The target is adenosylmethionine decarboxylase from the Cyanobacteriota/Melainabacteria group.

Target sequence: MLTDLQYGFGPHLMLDLYGCPKEKLSDLNFVLDILDNLPDKIGMTKISPPHVFQYNGKGKKNWGVSGVVLISESHISIHTFPENNHAFIDIFSCKEFDTNFARDELVSLFQAGRHQEMVKNRGAEFPQNVREVTDIVHQERLEHVRV

Starting minibinder: GREEIIRLLVEMAMIMSLDPEKMDKYSMAMIAGQDNLAKGEYEVNGVKKTEEEYAEYLRELIEEMRQ

Structure prediction before any mutation:
């Protein structure tokens, strides 16, 4: 009896949220709370507390909130652009998780008016010898499946 | 220590999340680092490293990523 090694490449969810209230996007504690709680909801375990900070770029409108939490075999990042009512979220994972749930949860939390998403399963994220064989097969299959 | 490795991996993730080319280029190193951290054992290309040797490796990667 072999352990069922799941060769499933975990999805990489890239999510753009539009029309989000500026107040949500500029709230560091709100973003921190999301990063602190979302991993459990998608079946993942944090390996460190989230790190969240406000960034300020050049110009009055070039600022926002950035945050990352490391989880076992993955990470979640959130970058907000309050002056554009936009959030960019990555969930980068090497194991499966419910991307539809994560998207719906994030859309609801940020009160987005619309969203765009891309889900990729990139085998390049695993150790070399097993990943190389599996990556070739799975990447071809995933590139022919679109949402 | 472990805390420093966590901070270095967080920094890597932040740099990657803001630059798609670096996301593609360094995703393998990032996933390996998270796995190493979860196991408490550090390897680079199958070669075992002490915690400090691994931290130095990550610092070199970050310096490369910032160029």
């Amino acid at each position: 009896m072999l352990t069922d090694l799941q060769y499933g490449f975990g999805p990489h969810l890239m999510l753009d949220l539009y029309g989000c209230p500026k107040e949500k996007l500029s709230d560091l504690n709100f973003v921190l709370d999301i990063l602190d709680n979302l991993p459990d909801k998608i079946g993942m375990t944090k390996i460190s507390p989230p790190h969240v900070f406000q960034y300020n770029g050049k110009g009055k409108k070039n600022w926002g909130v950035s945050g990352v939490v490391l989880i076992s075999e993955s990470h979640i990042s959130i970058h907000t652009f309050p002056e554009n009512n936009h959030a960019f979220i990555d969930i980068f994972s090497c194991k499966e998780f419910d991307t539809n749930f994560a998207r719906d949860e994030l859309v609801s939390l940020f009160q987005a008016g619309r969203h765009q998403e891309m889900v990729k399963n990139r085998g390049a994220e695993f150790p070399q010898n097993v990943r190389e064989v599996t990556d070739i097969v799975h990447q071809e299959r995933l590139e022919h499946v679109r949402v | 220590g472990r805390e420093e490795i966590i901070r270095l991996l967080v920094e890597m993730a932040m740099i990657m999340s803001l630059d798609p080319e670096k996301m593609d280029k360094y995703s393998m190193a990032m996933i390996a680092g998270q796995d190493n951290l979860a196991k408490g054992e550090y390897e680079v290309n199958g070669v075992k490293k002490t915690e400090e040797e691994y931290a130095e490796y990550l610092r070199e990667l970050i310096e490369e990523m910032r160029q």

Every structure and every rise or fall in binding described here is a computer prediction, unchecked by experiment.

What happens when the binder's valine 10 changes to threonine? Predicted affinity rises, and this mutant becomes the current lead. The starting design has no reliable placement on the target, whereas Thr10, in the binder's first helix, settles against the target's Val68 and Val147. Threonine keeps valine's branched shape but swaps a methyl for a hydroxyl. The contacts do not reveal why that helps.

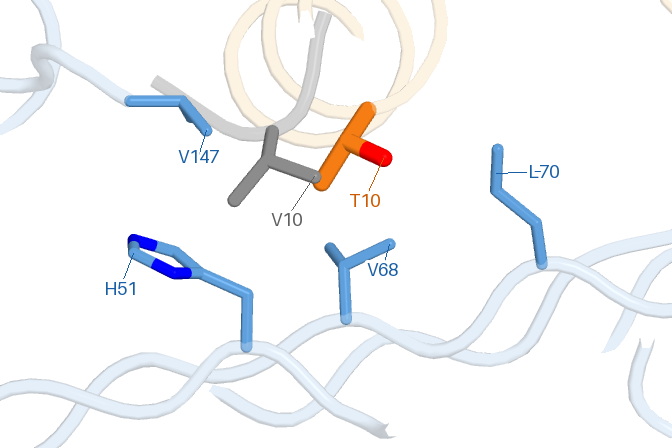
Valine 10 to threonine near the target's His51, Val68, Leu70 and Val147, with the old side chain gray, the new one orange and target residues blue. In every panel, a dashed line is a polar contact in that particular model; the discussion ignores those that don't recur across predictions.

What about threonine 10 back to valine, together with arginine 66 to glutamate? The predicted effect is negative, so the lead stays. Arg66, in the binder's third helix, hydrogen-bonds to the backbone of the target's Leu142 and Val145 and lies against its Arg146. The mutant has no dependable binding position, and either edit could be responsible.

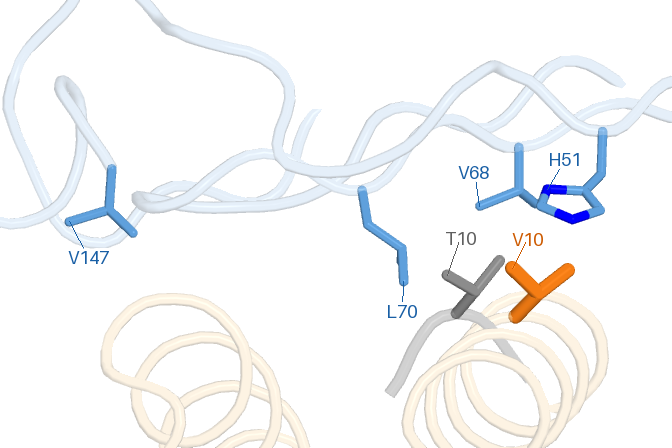
Threonine 10 to valine, with the target's His51, Val68, Leu70 and Val147.

How does methionine 28 to valine fare alongside arginine 66 to lysine? The pair underperforms in silico and is dropped. Met28, in the binder's second helix, has no consistent partner in the lead, while lysine keeps Arg66's charge with less reach and fewer hydrogen-bond donors. Placement again becomes uncertain, and the two effects cannot be separated.

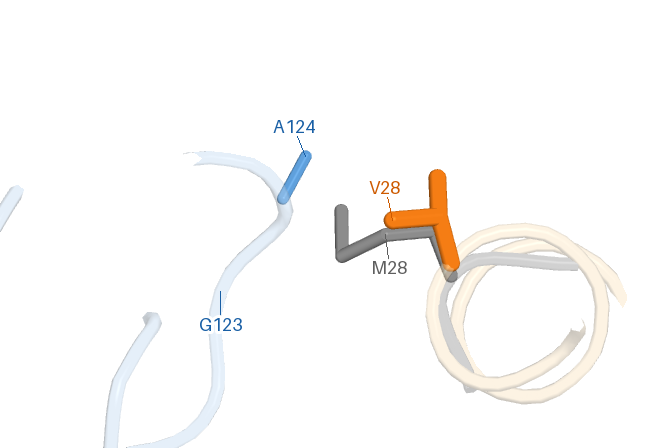
Methionine 28 to valine, overlaid on the earlier pose, near the target's Gly123 and Ala124.

What does glutamine 34 to alanine do? It brings a large predicted gain and a new lead. Gln34, in the second helix, hydrogen-bonds to the backbone of the target's Ile71 and Ser74. Alanine gives up those bonds but still touches Ser74. Elsewhere, the binder's Leu9 meets the target's Leu70, and its Pro20 leaves the target's Arg131. A small, helix-friendly residue may let the binder seat better against this target loop.

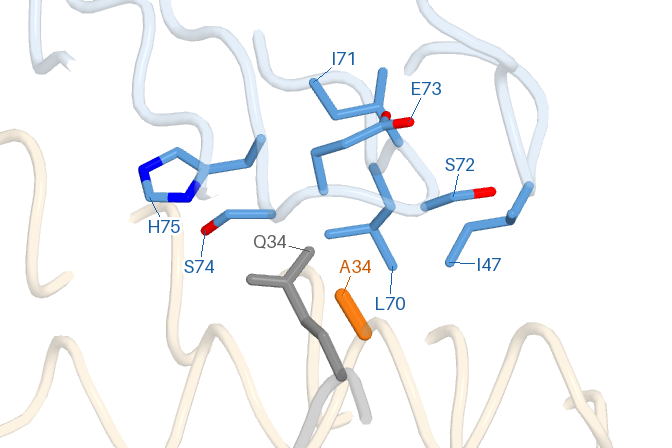
Glutamine 34 to alanine beside the target's Ile47 and Leu70 through His75.

Suppose alanine 13 and serine 17 both change to leucine? Predicted affinity falls sharply, and neither edit is kept. In the lead's first helix, Ala13 rests on the target's His75 and Ser17 hydrogen-bonds to its His79. The mutant finds no convincing pose. Leucine adds bulk at both sites and cannot make serine's bond, though either edit might do the damage.

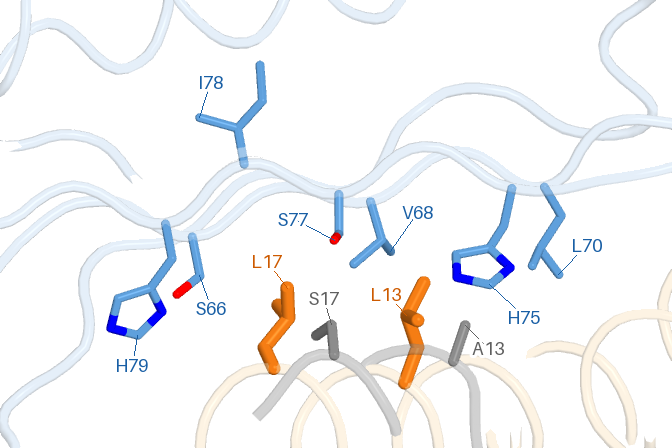
Alanine 13 and serine 17 to leucine, near the target's Val68, Leu70, His75, Ser77 and His79.

How does arginine 66 to methionine turn out? The predicted loss is large, and arginine stays. Methionine only grazes the target's Leu142 and Arg146 and cannot donate hydrogen bonds to their stretch of backbone. The binder's Arg7 and Thr10 also let go of the target's Val147. Arginine's bonds seem to outweigh any repulsion from the positively charged Arg146.

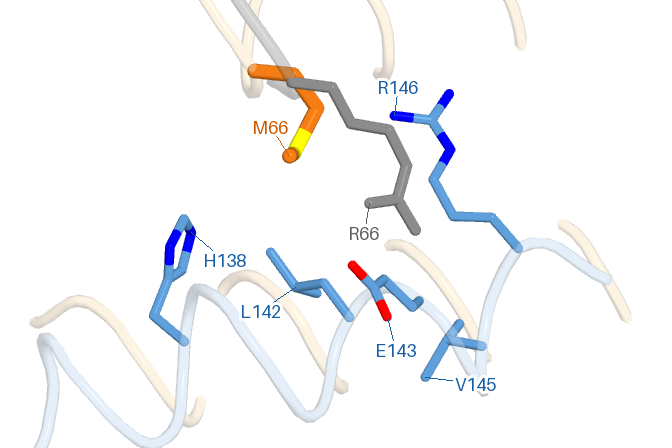
Arginine 66 to methionine, with the target's Leu142, Val145 and Arg146.

What comes of alanine 38 to tryptophan? Predicted affinity is far lower, leaving the lead unchanged. Ala38, in the second helix, touches the target's Ser72, and tryptophan also reaches its Ile47. But the binder shifts: its Asp24 gains a salt bridge to the target's Arg122, while its Arg7 and Thr10 lose the target's Val147. The big ring probably fits only by displacing the binder.

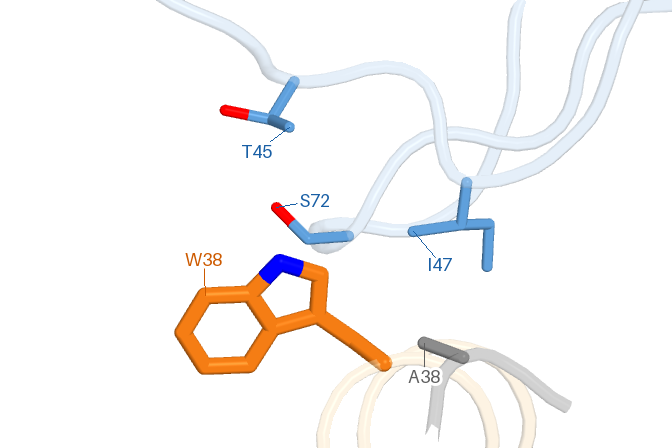
Alanine 38 to tryptophan beside the target's Thr45, Ile47 and Ser72.

And threonine 10 to tyrosine? This mutant badly underperforms in silico and is set aside. Thr10 now nestles among the target's His51, Val68 and Val147, and with tyrosine no reliable pose emerges. The site may be too tight for a ring, although size cannot explain threonine's advantage over valine.

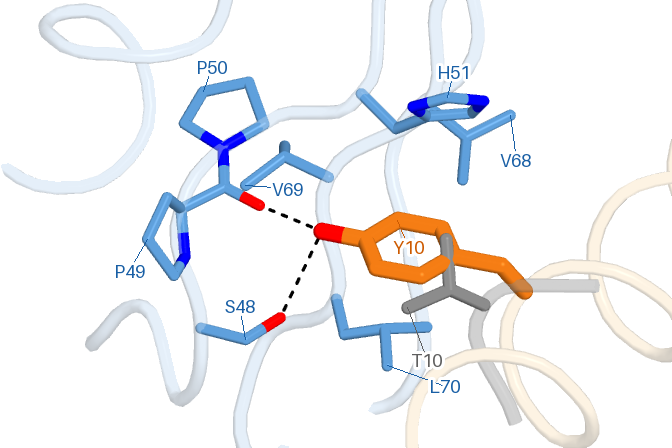
Threonine 10 to tyrosine near the target's Ser48, His51, Val68 and Leu70.

What follows from leucine 18 to histidine? Predicted affinity drops steeply, so leucine remains. Leu18, in the first helix, lies against the target's His79, Arg141 and Leu142, bridging a strand and a helix. The mutant cannot be placed with confidence, suggesting that a flat, polar ring is a poor substitute for this hydrophobic anchor.

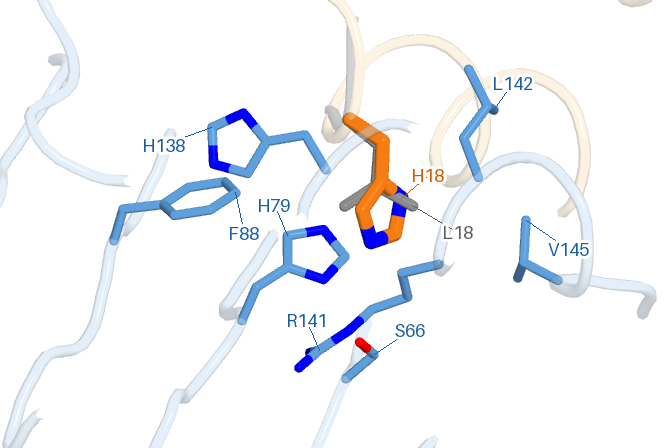
Leucine 18 to histidine, overlaid on the earlier pose, with the target's His79, His138, Arg141 and Leu142.

What is the effect of aspartate 19 to glutamine? It is a predicted loss, and the edit is discarded. Both residues touch the target's Leu142 from the loop between the binder's first two helices, but the binder's Met23 loses the target's His75. Aspartate often stabilizes the start of a helix, so the cost may lie in the binder's own shape.

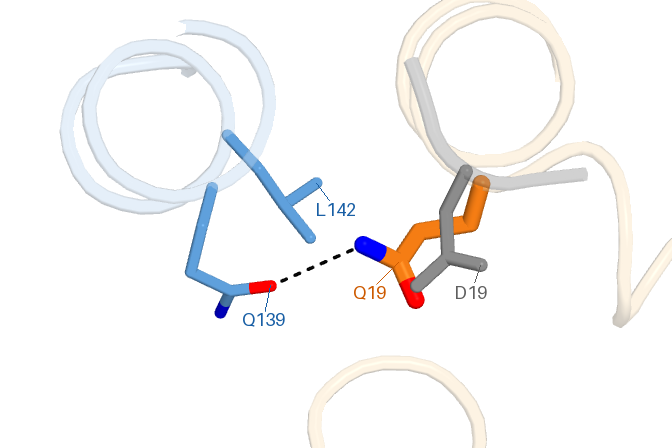
Aspartate 19 to glutamine beside the target's Gln139 and Leu142.

How about glutamate 11 to arginine with proline 20 to methionine? The predicted effect is strongly negative, and the lead holds. Position 11, in the first helix, still touches the target's Val147. Met20, opening the second helix, brushes the target's Met14, Pro127, Val130 and Arg131, where proline has no steady partner. Meanwhile the binder's Arg7 and Thr10 release Val147, and its Arg66 loses the bond to the target's Leu142. The charge reversal, the missing proline or both could be at fault.

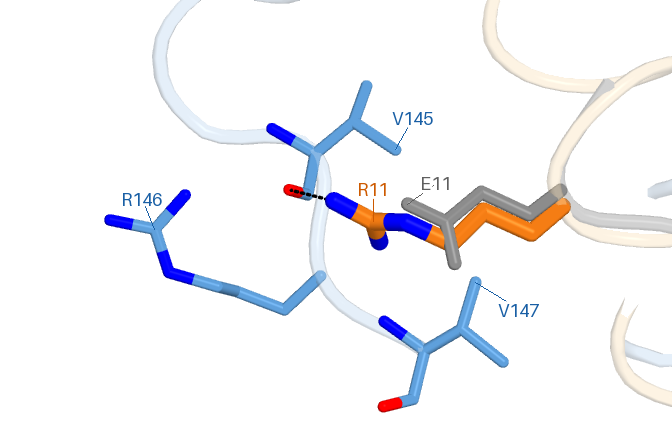
Glutamate 11 to arginine near the target's Val145, Arg146 and Val147.

What if methionine 14 changes to leucine and serine 27 to aspartate? Predicted affinity is higher, and both edits enter the lead. Leu14, in the first helix, keeps the target's Phe53 and Val68 but gives up Gly67 and Val145. Asp27, in the second, keeps serine's contact with the target's Phe92 and adds a salt bridge to its Arg122. The binder's Ala13 also reaches Val68. The charge pairing is a plausible cause, but this mutant alone cannot assign credit.

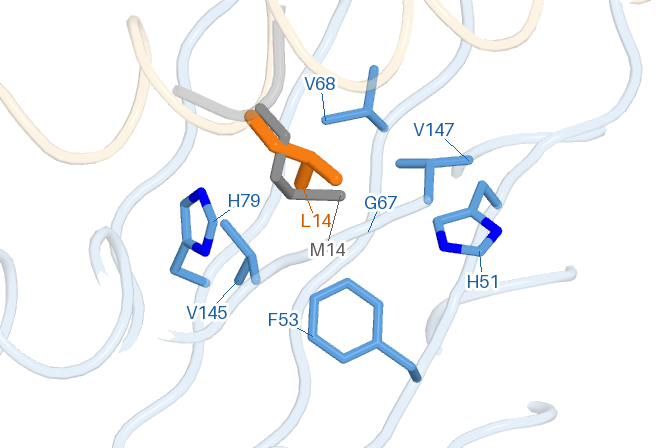
Methionine 14 to leucine, with the target's Phe53, Gly67, Val68 and Val145.

Where does alanine 13 to isoleucine land? Predicted affinity falls a long way, so alanine is retained. Isoleucine adds the target's Leu70 to alanine's partners, Val68 and His75. The binder's Arg2 gains a bond to the target's Ile47 backbone and its Thr10 touches Val68, but its Arg7 loses the bond to the target's Val147. As the earlier leucine mutant hints, bulk here may crowd the helix against the target's strands, despite the added contact.

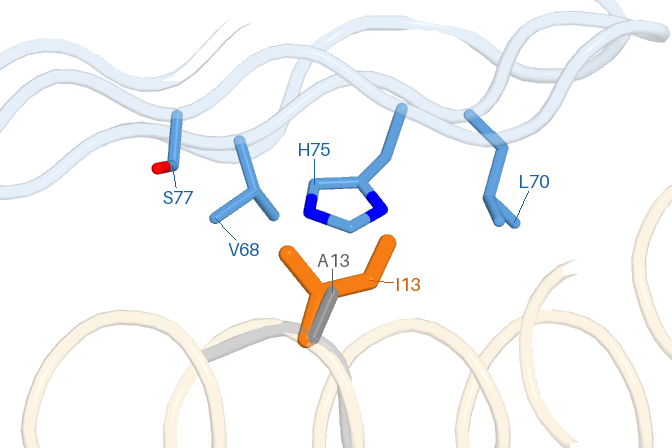
Alanine 13 to isoleucine among the target's Val68, Leu70, His75 and Ser77.

What does alanine 34 to phenylalanine bring? A heavy predicted loss, and the lead is unchanged. Alanine sits against the target's Ser74, while the mutant has no trustworthy pose. With both glutamine and phenylalanine trailing alanine, space beside this loop appears limited.

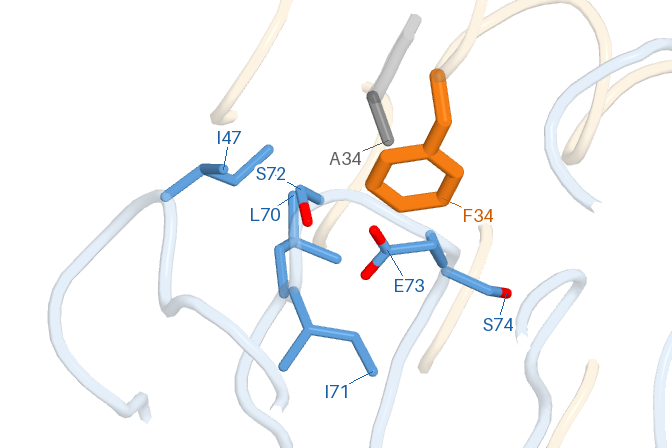
Alanine 34 to phenylalanine beside the target's Ile47 and Leu70 through Ser74.

How does methionine 23 to phenylalanine compare? It outperforms the current lead in silico and replaces it. Met23, in the second helix, touches only the target's His12, whereas the ring also meets His75, Phe92 and Arg122. Farther away, the binder's Arg2 bonds to the target's Ile47 backbone and its Thr10 touches Val68. An aromatic face likely suits this patch of rings and arginine, which seems to have room to spare.

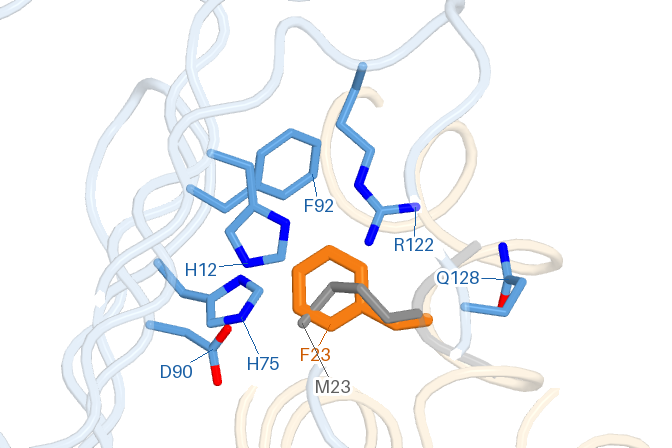
Methionine 23 to phenylalanine, with the target's His12, His75, Phe92 and Arg122.

What happens when leucine 14 returns to methionine? Predicted affinity is essentially unchanged, and leucine stays. Methionine keeps the target's Phe53 and Val68 and adds Ser66, Gly67 and Val145 to no clear benefit. Either hydrophobic residue appears to serve, which suggests that Asp27 drove the earlier paired gain.

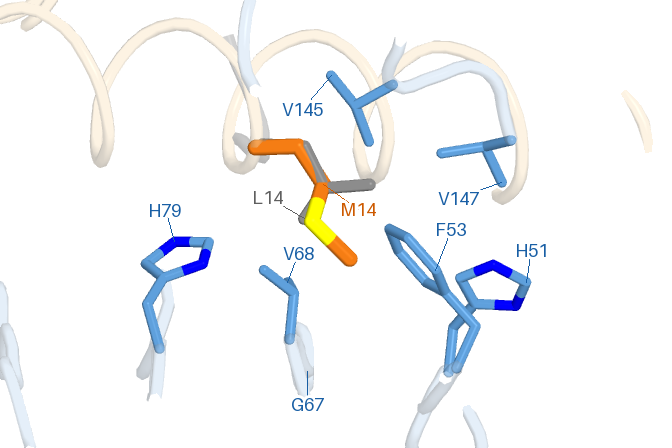
Leucine 14 to methionine, with the target's Phe53, Gly67, Val68 and Val145.

What does arginine 66 to glutamate do on its own? Predicted affinity is much lower, and the edit is rejected. Glutamate might seem a natural partner for the target's Arg146, yet it makes no lasting contact. The binder shifts, and its Arg2 loses the target's Ile47. Like methionine, glutamate cannot donate arginine's hydrogen bonds to the target's backbone, which probably matter more here than matching charges.

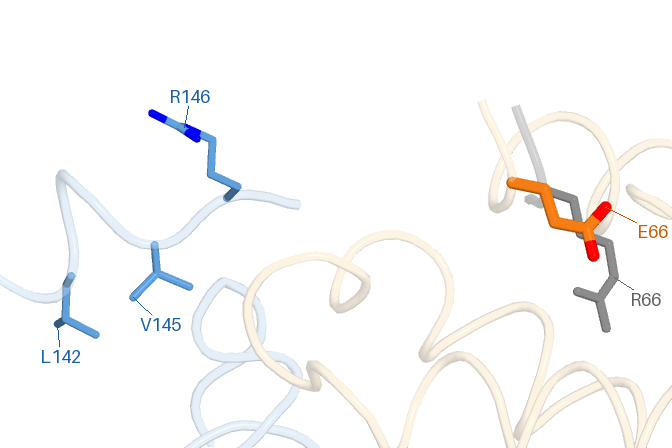
Arginine 66 to glutamate near the target's Leu142, Val145 and Arg146.

The best design overall carries Thr10, Leu14, Phe23, Asp27 and Ala34. It has a confidently modelled interface and far higher predicted affinity than the start.

Final sequence: GREEIIRLLTEMALIMSLDPEKFDKYDMAMIAGADNLAKGEYEVNGVKKTEEEYAEYLRELIEEMRQ

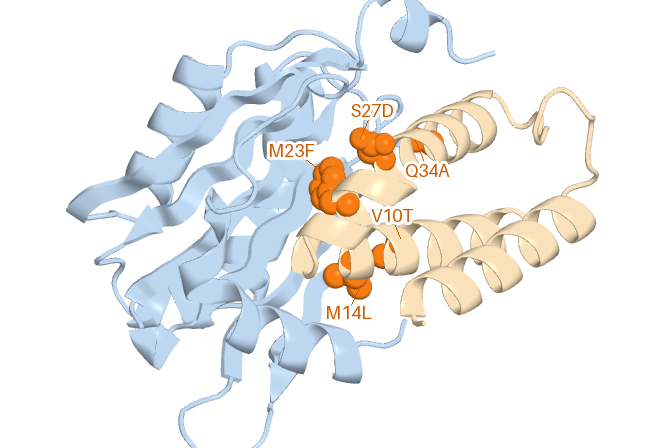
The final complex, with the target pale blue, the binder pale orange and side chains that differ from the start as orange spheres.

The predictions favor a binder whose first helix lies close against the target's strands. That means threonine at 10 by the target's His51 and Val68, alanine at 13, leucine or methionine at 14 on Phe53, and hydrophobic Leu18 against His79 and Leu142. The binder's Ser17 bonds to His79, though it is never tested alone, and aspartate is preferred to glutamine at 19.

On the second helix, they favor an aromatic ring at 23 among the target's His12, His75 and Phe92, probably an acid at 27 facing its Arg122, and alanines at 34 and 38 beside its Ser72 to Ser74 loop. Arginine at 66 holds the backbone of the target's tail, and weaker mutants often lose the binder's Arg7 bond to the tail's Val147. They disfavor added bulk at 10, 13, 34 and 38, a polar ring at 18, and trading away Arg66's hydrogen bonds for a seemingly better charge match.